Reworking a minibinder against a TnsA domain protein

The starting design was an 88-residue minibinder that laid two helices across its target, a Tn7 transposase TnsA N-terminal domain-containing protein from Rhodobacterales.

Target: MKPSRASSRGFLPLTLPKDGKLRTIFYESILEKRFLMLMAVSGDLFDIWEQPTEIRYRKPNGRIGHHIFDFLITLMSGERIAVAIKPLERVWQRNFERELECIASHMPKTFADSLMLITDRDLDVQAANAAGRDLMMRNRSLMGAAA

Starting design: SEEDEEIDREYEEMVRNFLKDFEEFLDALEAAVKKNGQEEMRGEQEKVVRKIEEFFDELVKDARPKMKKKLRRKFDKPMNKLKKLMAQ

This is the structural model for those sequences.
């Protein structure tokens, strides 16, 4: 059986401002990895959790749907954002923007303040690779500084 | 066959990339544990080990048995290191 190159699951060590402790953040795609790296170096990220609890909603066709966002982030401002990450082609194929409208209308404010759809158009590969190198350097610097 | 060896090389590349990330994580974790103690992993140890094993198992799920065994041996070394760090 020939392997699929679309599988890009992995994990990153992040030291988050919330508690200053090292967290293992899991990702399920290259787009999720790029998102994590860019957010980690942006200075805006306070906290992050992968795959928060599911949201139940009524689909446009009347059936009950279930959605698990890819991340729930908290910004330094305190804003909590539920993040969905999909390749733009999949957004078109599934009419996902309409589905997100339904999900948003069922999302309690206690879960998140807003939601965000991130696609490959939002995640510049060169910037993400630079962020990844920056993150590695920051992690090494923190380890040395804490000596 | 030549096709089988091409497929095996693709699995080796995928696992090499996975293990590179795993080793970078272990370096960061080892340093954090040295500075701050076991509390760096507090409350998440079983979950982290389980998810890393699940990701590896899915990655090699369809590899030929001989290749899967070879890749598992490469994976076991960093996984054992992780378990030892978490047991301290």
């Amino acid at each position: 059986m020939k392997p699929s190159r679309a599988s890009s699951r992995g994990f990153l060590p992040l030291t988050l401002p919330k508690d200053g402790k090292l967290r293992t953040i899991f990702y399920e795609s290259i787009l999720e990895k790029r998102f994590l790296m860019l957010m980690a170096v942006s200075g805006d990220l306070f906290d992050i959790w992968e795959q928060p609890t599911e949201i139940r909603y009524r689909k446009p066709n009347g059936r009950i749907g279930h959605h698990i966002f890819d991340f729930l982030i908290t910004l330094m401002s305190g804003e909590r954002i539920a993040v969905a990450i999909k390749p733009l082609e999949r957004v078109w194929q599934r009419n996902f923007e309409r589905e997100l409208e339904c999900i948003a209308s069922h999302m309690p404010k206690t879960f998140a303040d807003s939601l965000m759809l991130i696609t490959d158009r939002d995640l510049d590969v060169q910037a993400a690779n630079a962020a990844g190198r920056d993150l590695m350097m920051r992690n090494r610097s923190l380890m040395g500084a804490a000596a | 066959s030549e096709e089988d060896e091409e497929i095996d090389r693709e699995y080796e590349e995928m696992v090499r990339n996975f293990l590179k990330d795993f080793e970078e994580f272990l370096d960061a974790l080892e340093a954090a544990v040295k500075k701050n103690g076991q509390e760096e992993m507090r409350g998440e140890q079983e979950k982290v080990v389980r998810k890393i094993e699940e990701f590896f198992d899915e990655l090699v799920k369809d590899a030929r048995p001989k290749m899967k065994k070879k890749l598992r041996r490469k994976f076991d070394k960093p996984m054992n290191k992780l378990k030892k760090l978490m047991a301290q």

The binder's first helix covered the target's strand residues Phe11 and Pro13, its second helix lay against target Thr24 and Phe26, and the connecting loop passed target Leu22. All structures and binding effects here came from computation, not measurement.

The first mutant, Phe25 to Met with Phe55 to Glu, was predicted to bind worse. In the first helix, Met25 kept target Phe11 but lost Pro13 and Thr24. In the second, Glu55 formed a salt bridge with target Arg9, but gave up an aromatic surface and sat near the like-charged target Glu28.

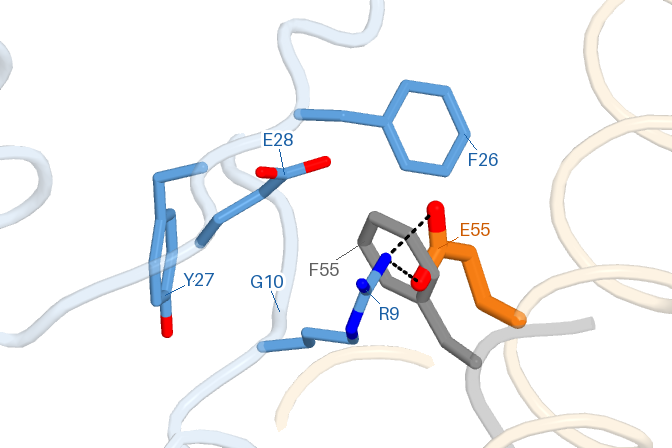
Phe55 to Glu near target Arg9, Phe26 and Glu28, with the old side chain gray, the new one orange and target residues blue. The close-ups each come from a single predicted structure, whose polar contacts are dashed; the text counts only contacts that most of the models share.

Given Glu13 to Arg and Asp21 to Ile, the model expected greatly improved binding. Binder position 13 made no lasting contact either way. Asp21 had hydrogen-bonded to target Tyr27 and paired with Lys33, whereas Ile21 rested on target Phe11. Covering that ring may have been worth more than polar bonds that compete with water. This mutant became the working design.

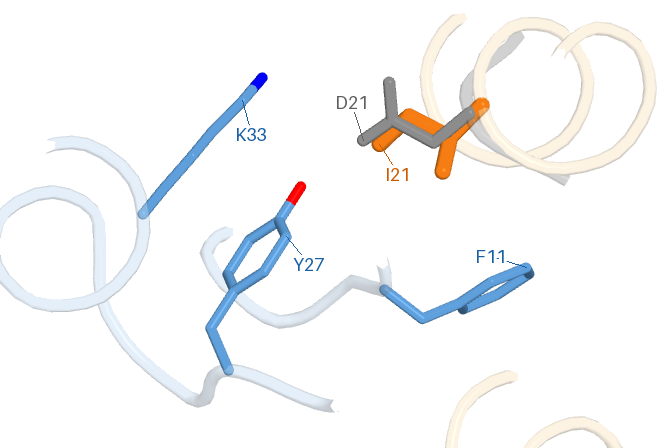
Asp21 to Ile with target Phe11, Tyr27 and Lys33.

Changing Phe25 to Met and Val48 to Leu badly hurt predicted binding. Leu48, in the second helix, touched target Thr24 as valine had. Met25 again lost target Pro13, making it the likelier culprit.

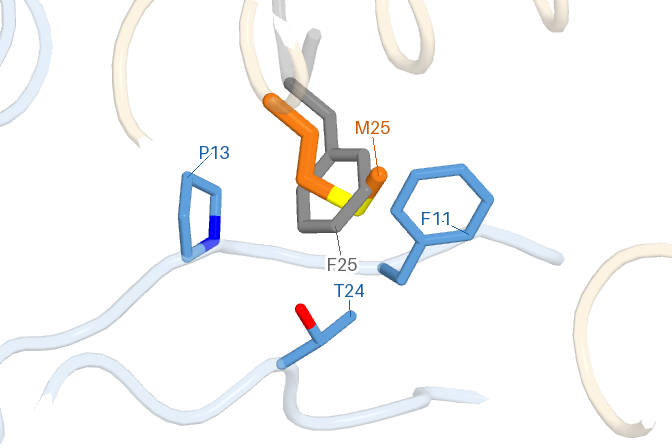
Phe25 to Met with target Phe11, Pro13 and Thr24.

The Ala31 to Tyr, Leu59 to Asp mutant was predicted to bind far worse. Facing a target helix, Tyr31 kept Leu142 but exchanged Met143 for Ala146, and binder Phe25 and Ala28 both came off target Pro13. Asp59 traded packing against target Ser7 for a salt bridge with Arg9. The bulky tyrosine may have disturbed the first helix's fit.

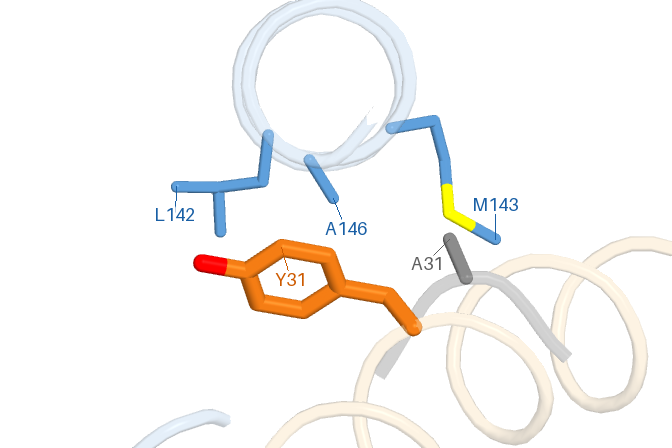
Ala31 to Tyr with target Leu142, Met143 and Ala146.

With Phe55 to Gln and Glu58 to Tyr, expected binding was greatly diminished. Gln55 hydrogen-bonded to the backbone of target Gly10 but no longer reached Glu28. Binder position 58 lost a backbone hydrogen bond to target Ser4 and leaned on Arg9 instead. The new contacts apparently did not repay the lost ring and bond.

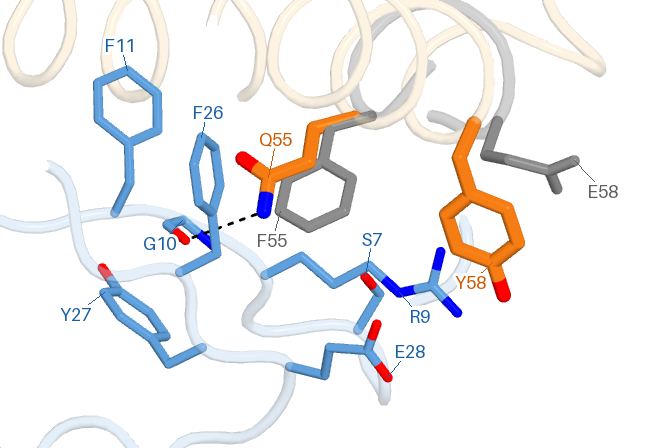
Phe55 to Gln and Glu58 to Tyr with target Arg9, Gly10, Phe26 and Glu28.

The replacements Phe22 to Asn and Ala31 to Val hurt modelled binding severely. Asn22 bonded to the backbone of target Arg9 and Phe11 instead of packing against Phe11, which binder Phe18 and Ile21 also left. Val31 kept target Met143 but lost Leu142. Uncovering Phe11 was a plausible cause.

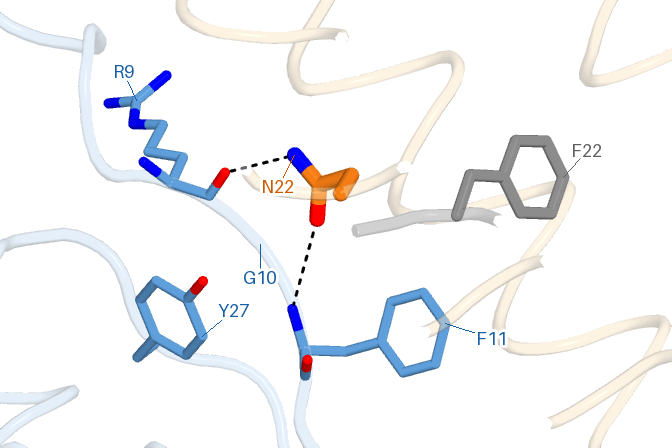
Phe22 to Asn with target Arg9, Gly10 and Phe11.

The Glu40 to Gly, Met41 to Leu mutant was predicted to bind better. In the binder's loop, Glu40 had touched target Lys21 and bonded to the Leu22 backbone, while Met41 had no stable partner. Now Leu41 lay against target Leu22, and binder Gly40 and Arg42 both made backbone-to-backbone hydrogen bonds with it. Arg42 also paired with target Asp19, although it approached the positive Arg23. Glycine's flexibility may have let the loop settle along the strand. Both replacements joined the working design.

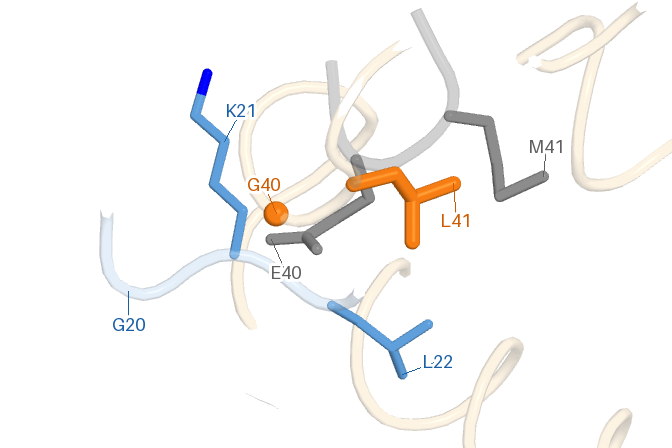
Glu40 to Gly and Met41 to Leu with target Gly20, Lys21 and Leu22.

Given Phe25 to Thr and Phe55 to Tyr, the model expected essentially unaltered binding. Thr25 lost target Thr24 but held Phe11 and Pro13. Tyr55 preserved the ring's contacts with target Arg9, Gly10 and Phe26 and added a hydrogen bond to Glu28. Neither replacement was kept.

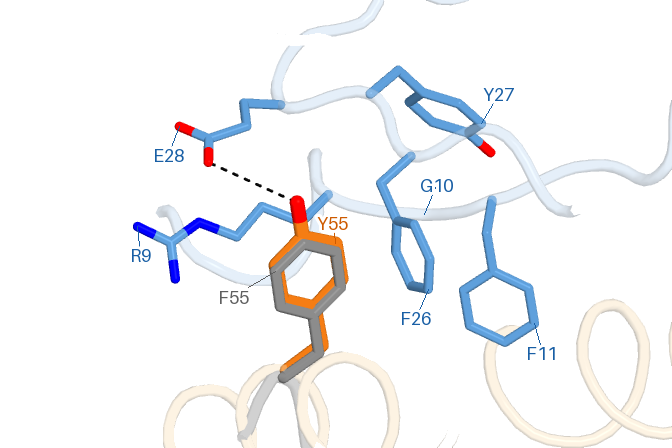
Phe55 to Tyr with target Arg9, Gly10, Phe26 and Glu28.

Changing Tyr11 to Leu and Phe25 to Gln hurt predicted binding greatly. Binder Tyr11 had only grazed target Met1, so leucine gave up little contact. Gln25 hydrogen-bonded to target Tyr27 and let go of Pro13 and Thr24. The binder shifted, taking its Phe18 and Ile21 off target Phe11.

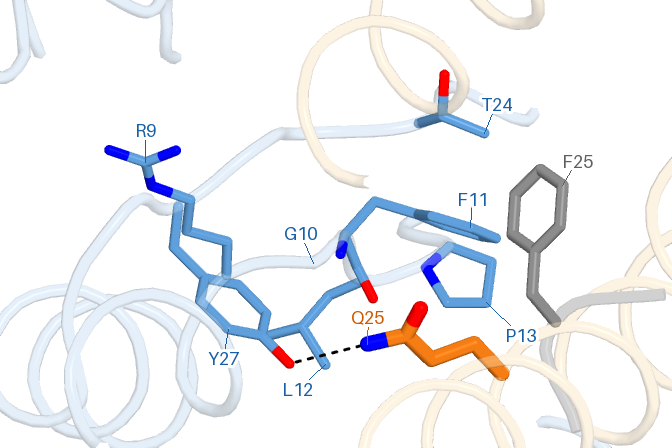
Phe25 to Gln with target Phe11, Pro13, Thr24 and Tyr27.

The Phe25 to Thr, Glu58 to Asp mutant was predicted to bind about equally and was not adopted. Asp58 turned a glancing contact with target Arg9 into a salt bridge. Thr25 again held target Phe11 and Pro13 without Thr24, suggesting that a small branched side chain could stand in for the ring.

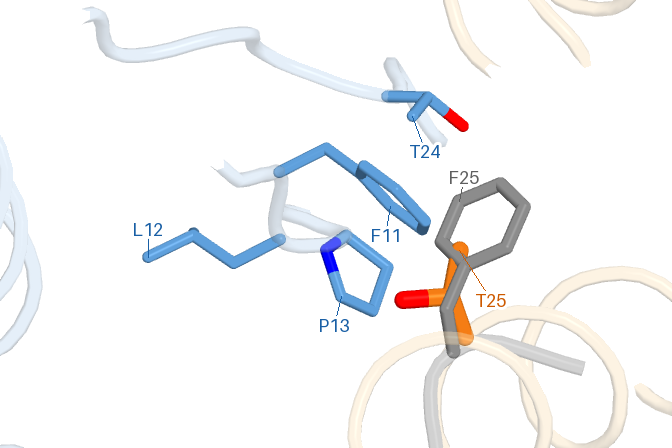
Phe25 to Thr with target Phe11, Pro13 and Thr24.

With Gly40 to Glu and Ile52 to Lys, expected binding fell sharply. The binder could not be placed reliably, so its new contacts were unknown. Ile52 had sat against target Phe11 and Phe26, a costly place to bury a charge. Since earlier designs had docked with Glu40, lysine was the stronger suspect.

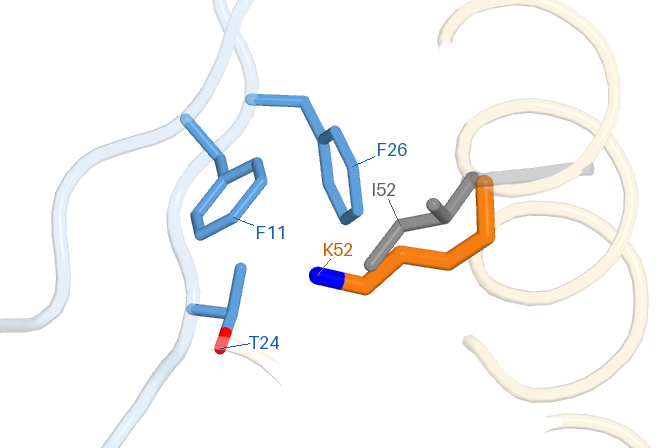
Ile52 to Lys with target Phe11, Thr24 and Phe26.

The Phe25 to His, Ala28 to Val change was roughly neutral for modelled binding. His25 kept target Phe11, Pro13 and Thr24, adding Leu12 and a hydrogen bond to Thr24. Val28 reached beyond target Pro13 and Asn139 to Leu22 and Met143, while binder Ala32 lost Leu22. The extra contacts brought no clear gain, and the working design stood.

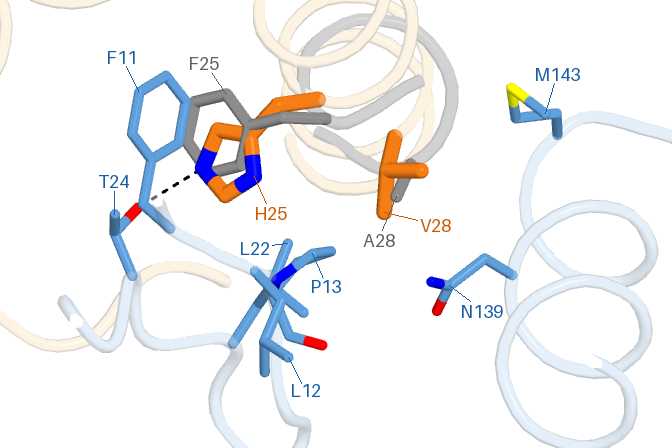
Phe25 to His and Ala28 to Val with target Phe11, Pro13, Leu22, Thr24 and Met143.

The Leu41 to Lys, Ile52 to Gln mutant was predicted to bind far worse, with no trustworthy docking to inspect. Both replacements put polar groups where hydrocarbon had met the target, at Leu22 for position 41 and at Phe11 and Phe26 for position 52. Either could have been responsible.

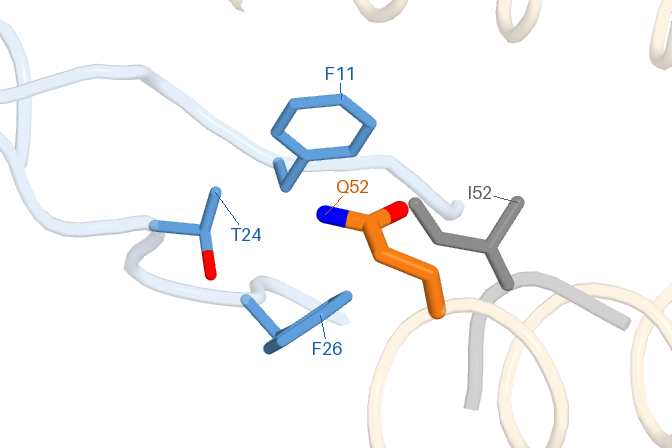
Ile52 to Gln with target Phe11, Thr24 and Phe26.

Given Ala31 to Leu and Glu44 to Met, the model expected much weaker binding. Loop position 44 only brushed the target in either form. Leu31 swapped target Met143 for Arg140, the binder moved, and its Gly40 lost the backbone bond to target Leu22. As with tyrosine and valine, position 31 seemed to have little room to spare.

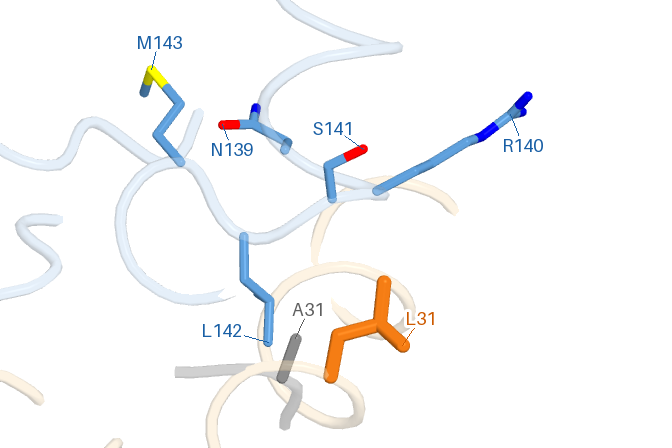
Ala31 to Leu with target Arg140, Leu142 and Met143.

Changing Ile21 to Val and Leu59 to Tyr hurt predicted binding. Val21, one carbon smaller, scarcely reached target Phe11. Tyr59 retained target Ala6 and Ser7 and gained a hydrogen bond to the Arg9 backbone, so the contacts pointed more toward the valine.

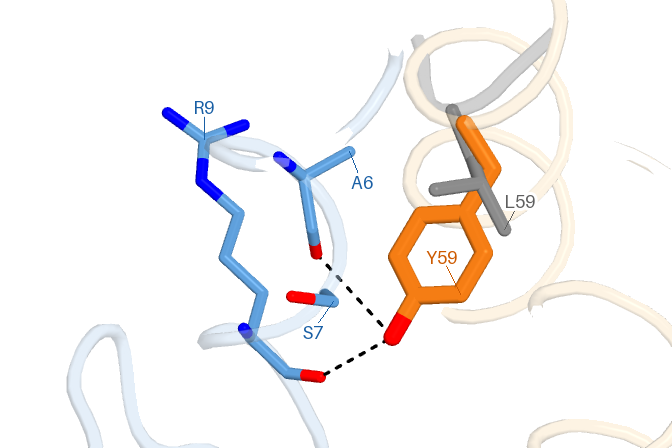
Leu59 to Tyr with target Ala6, Ser7 and Arg9.

The Phe22 to Trp, Phe55 to Trp mutant was predicted to bind far worse. Trp55 added contacts with target Phe11 and Glu28, but Trp22 lost Phe11, as did binder Phe18 and Ile21 as the binder repositioned. The larger rings may have been too bulky for the original arrangement.

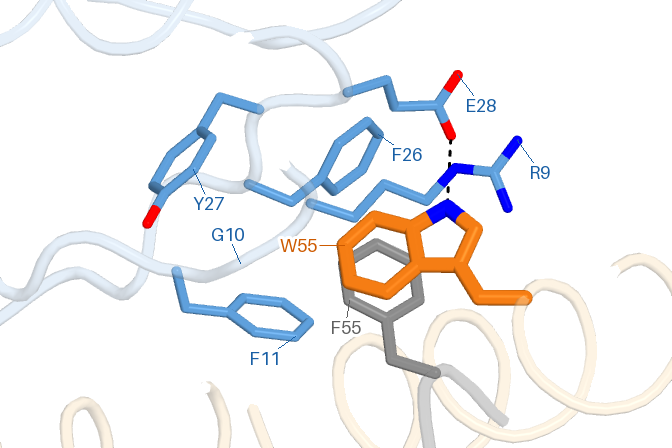
Phe55 to Trp with target Arg9, Phe11, Phe26 and Glu28.

With Phe25 to Gln and Leu59 to Met, expected binding was greatly diminished. Met59 kept target Ser7 but lost Ala6. Gln25 again left target Pro13 and Thr24, bonding to Tyr27 and the Phe11 backbone, and the binder slid its Phe18 and Ile21 off Phe11. The repeat suggested that glutamine's amide favored a different, poorer placement.

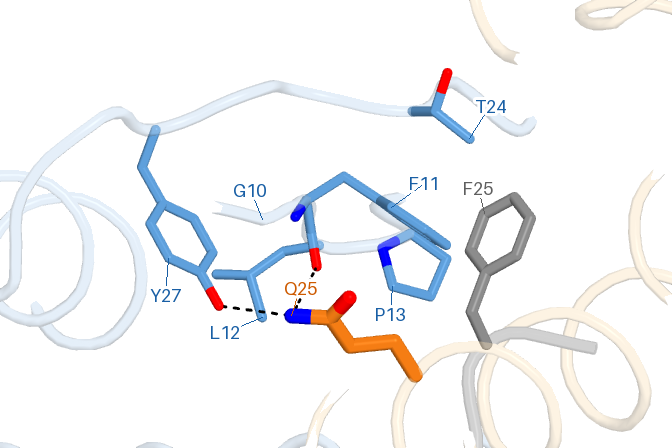
Phe25 to Gln with target Phe11, Pro13, Thr24 and Tyr27.

The best design overall carried Glu13 to Arg, Asp21 to Ile, Glu40 to Gly and Met41 to Leu. It had a confidently modelled interface and was predicted to bind far better than the start.

Final design: SEEDEEIDREYERMVRNFLKIFEEFLDALEAAVKKNGQEGLRGEQEKVVRKIEEFFDELVKDARPKMKKKLRRKFDKPMNKLKKLMAQ

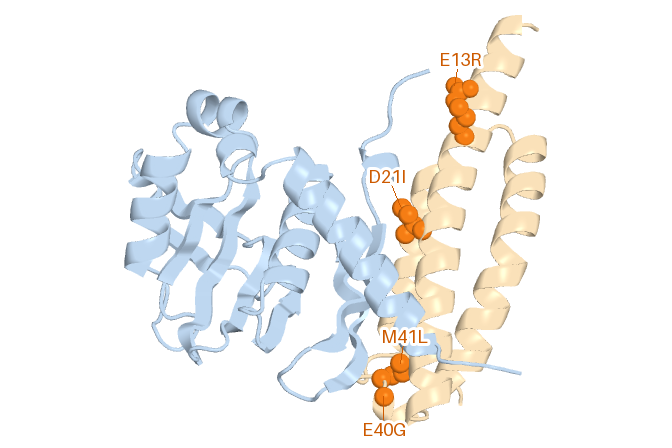
The final complex, with the target pale blue, the binder pale orange and side chains that differ from the start as orange spheres.

Because replacements came in pairs, the lessons for single positions were inferences. The predictions favored a hydrophobic cover over target Phe11 and Phe26, built from binder Phe18, Ile21, Phe22, Ile52 and a phenylalanine or tyrosine at 55. Binder position 25 did best when it touched both target Phe11 and Pro13, as phenylalanine, histidine and threonine did and methionine and glutamine did not. The predictions also favored a small alanine at 31 against the target helix, and Gly40 with Leu41 bringing the loop alongside target Leu22. They disfavored charged or amide side chains at 22, 52 and 55, tryptophans at 22 and 55 together, and new hydrogen bonds or salt bridges bought at the cost of nonpolar packing.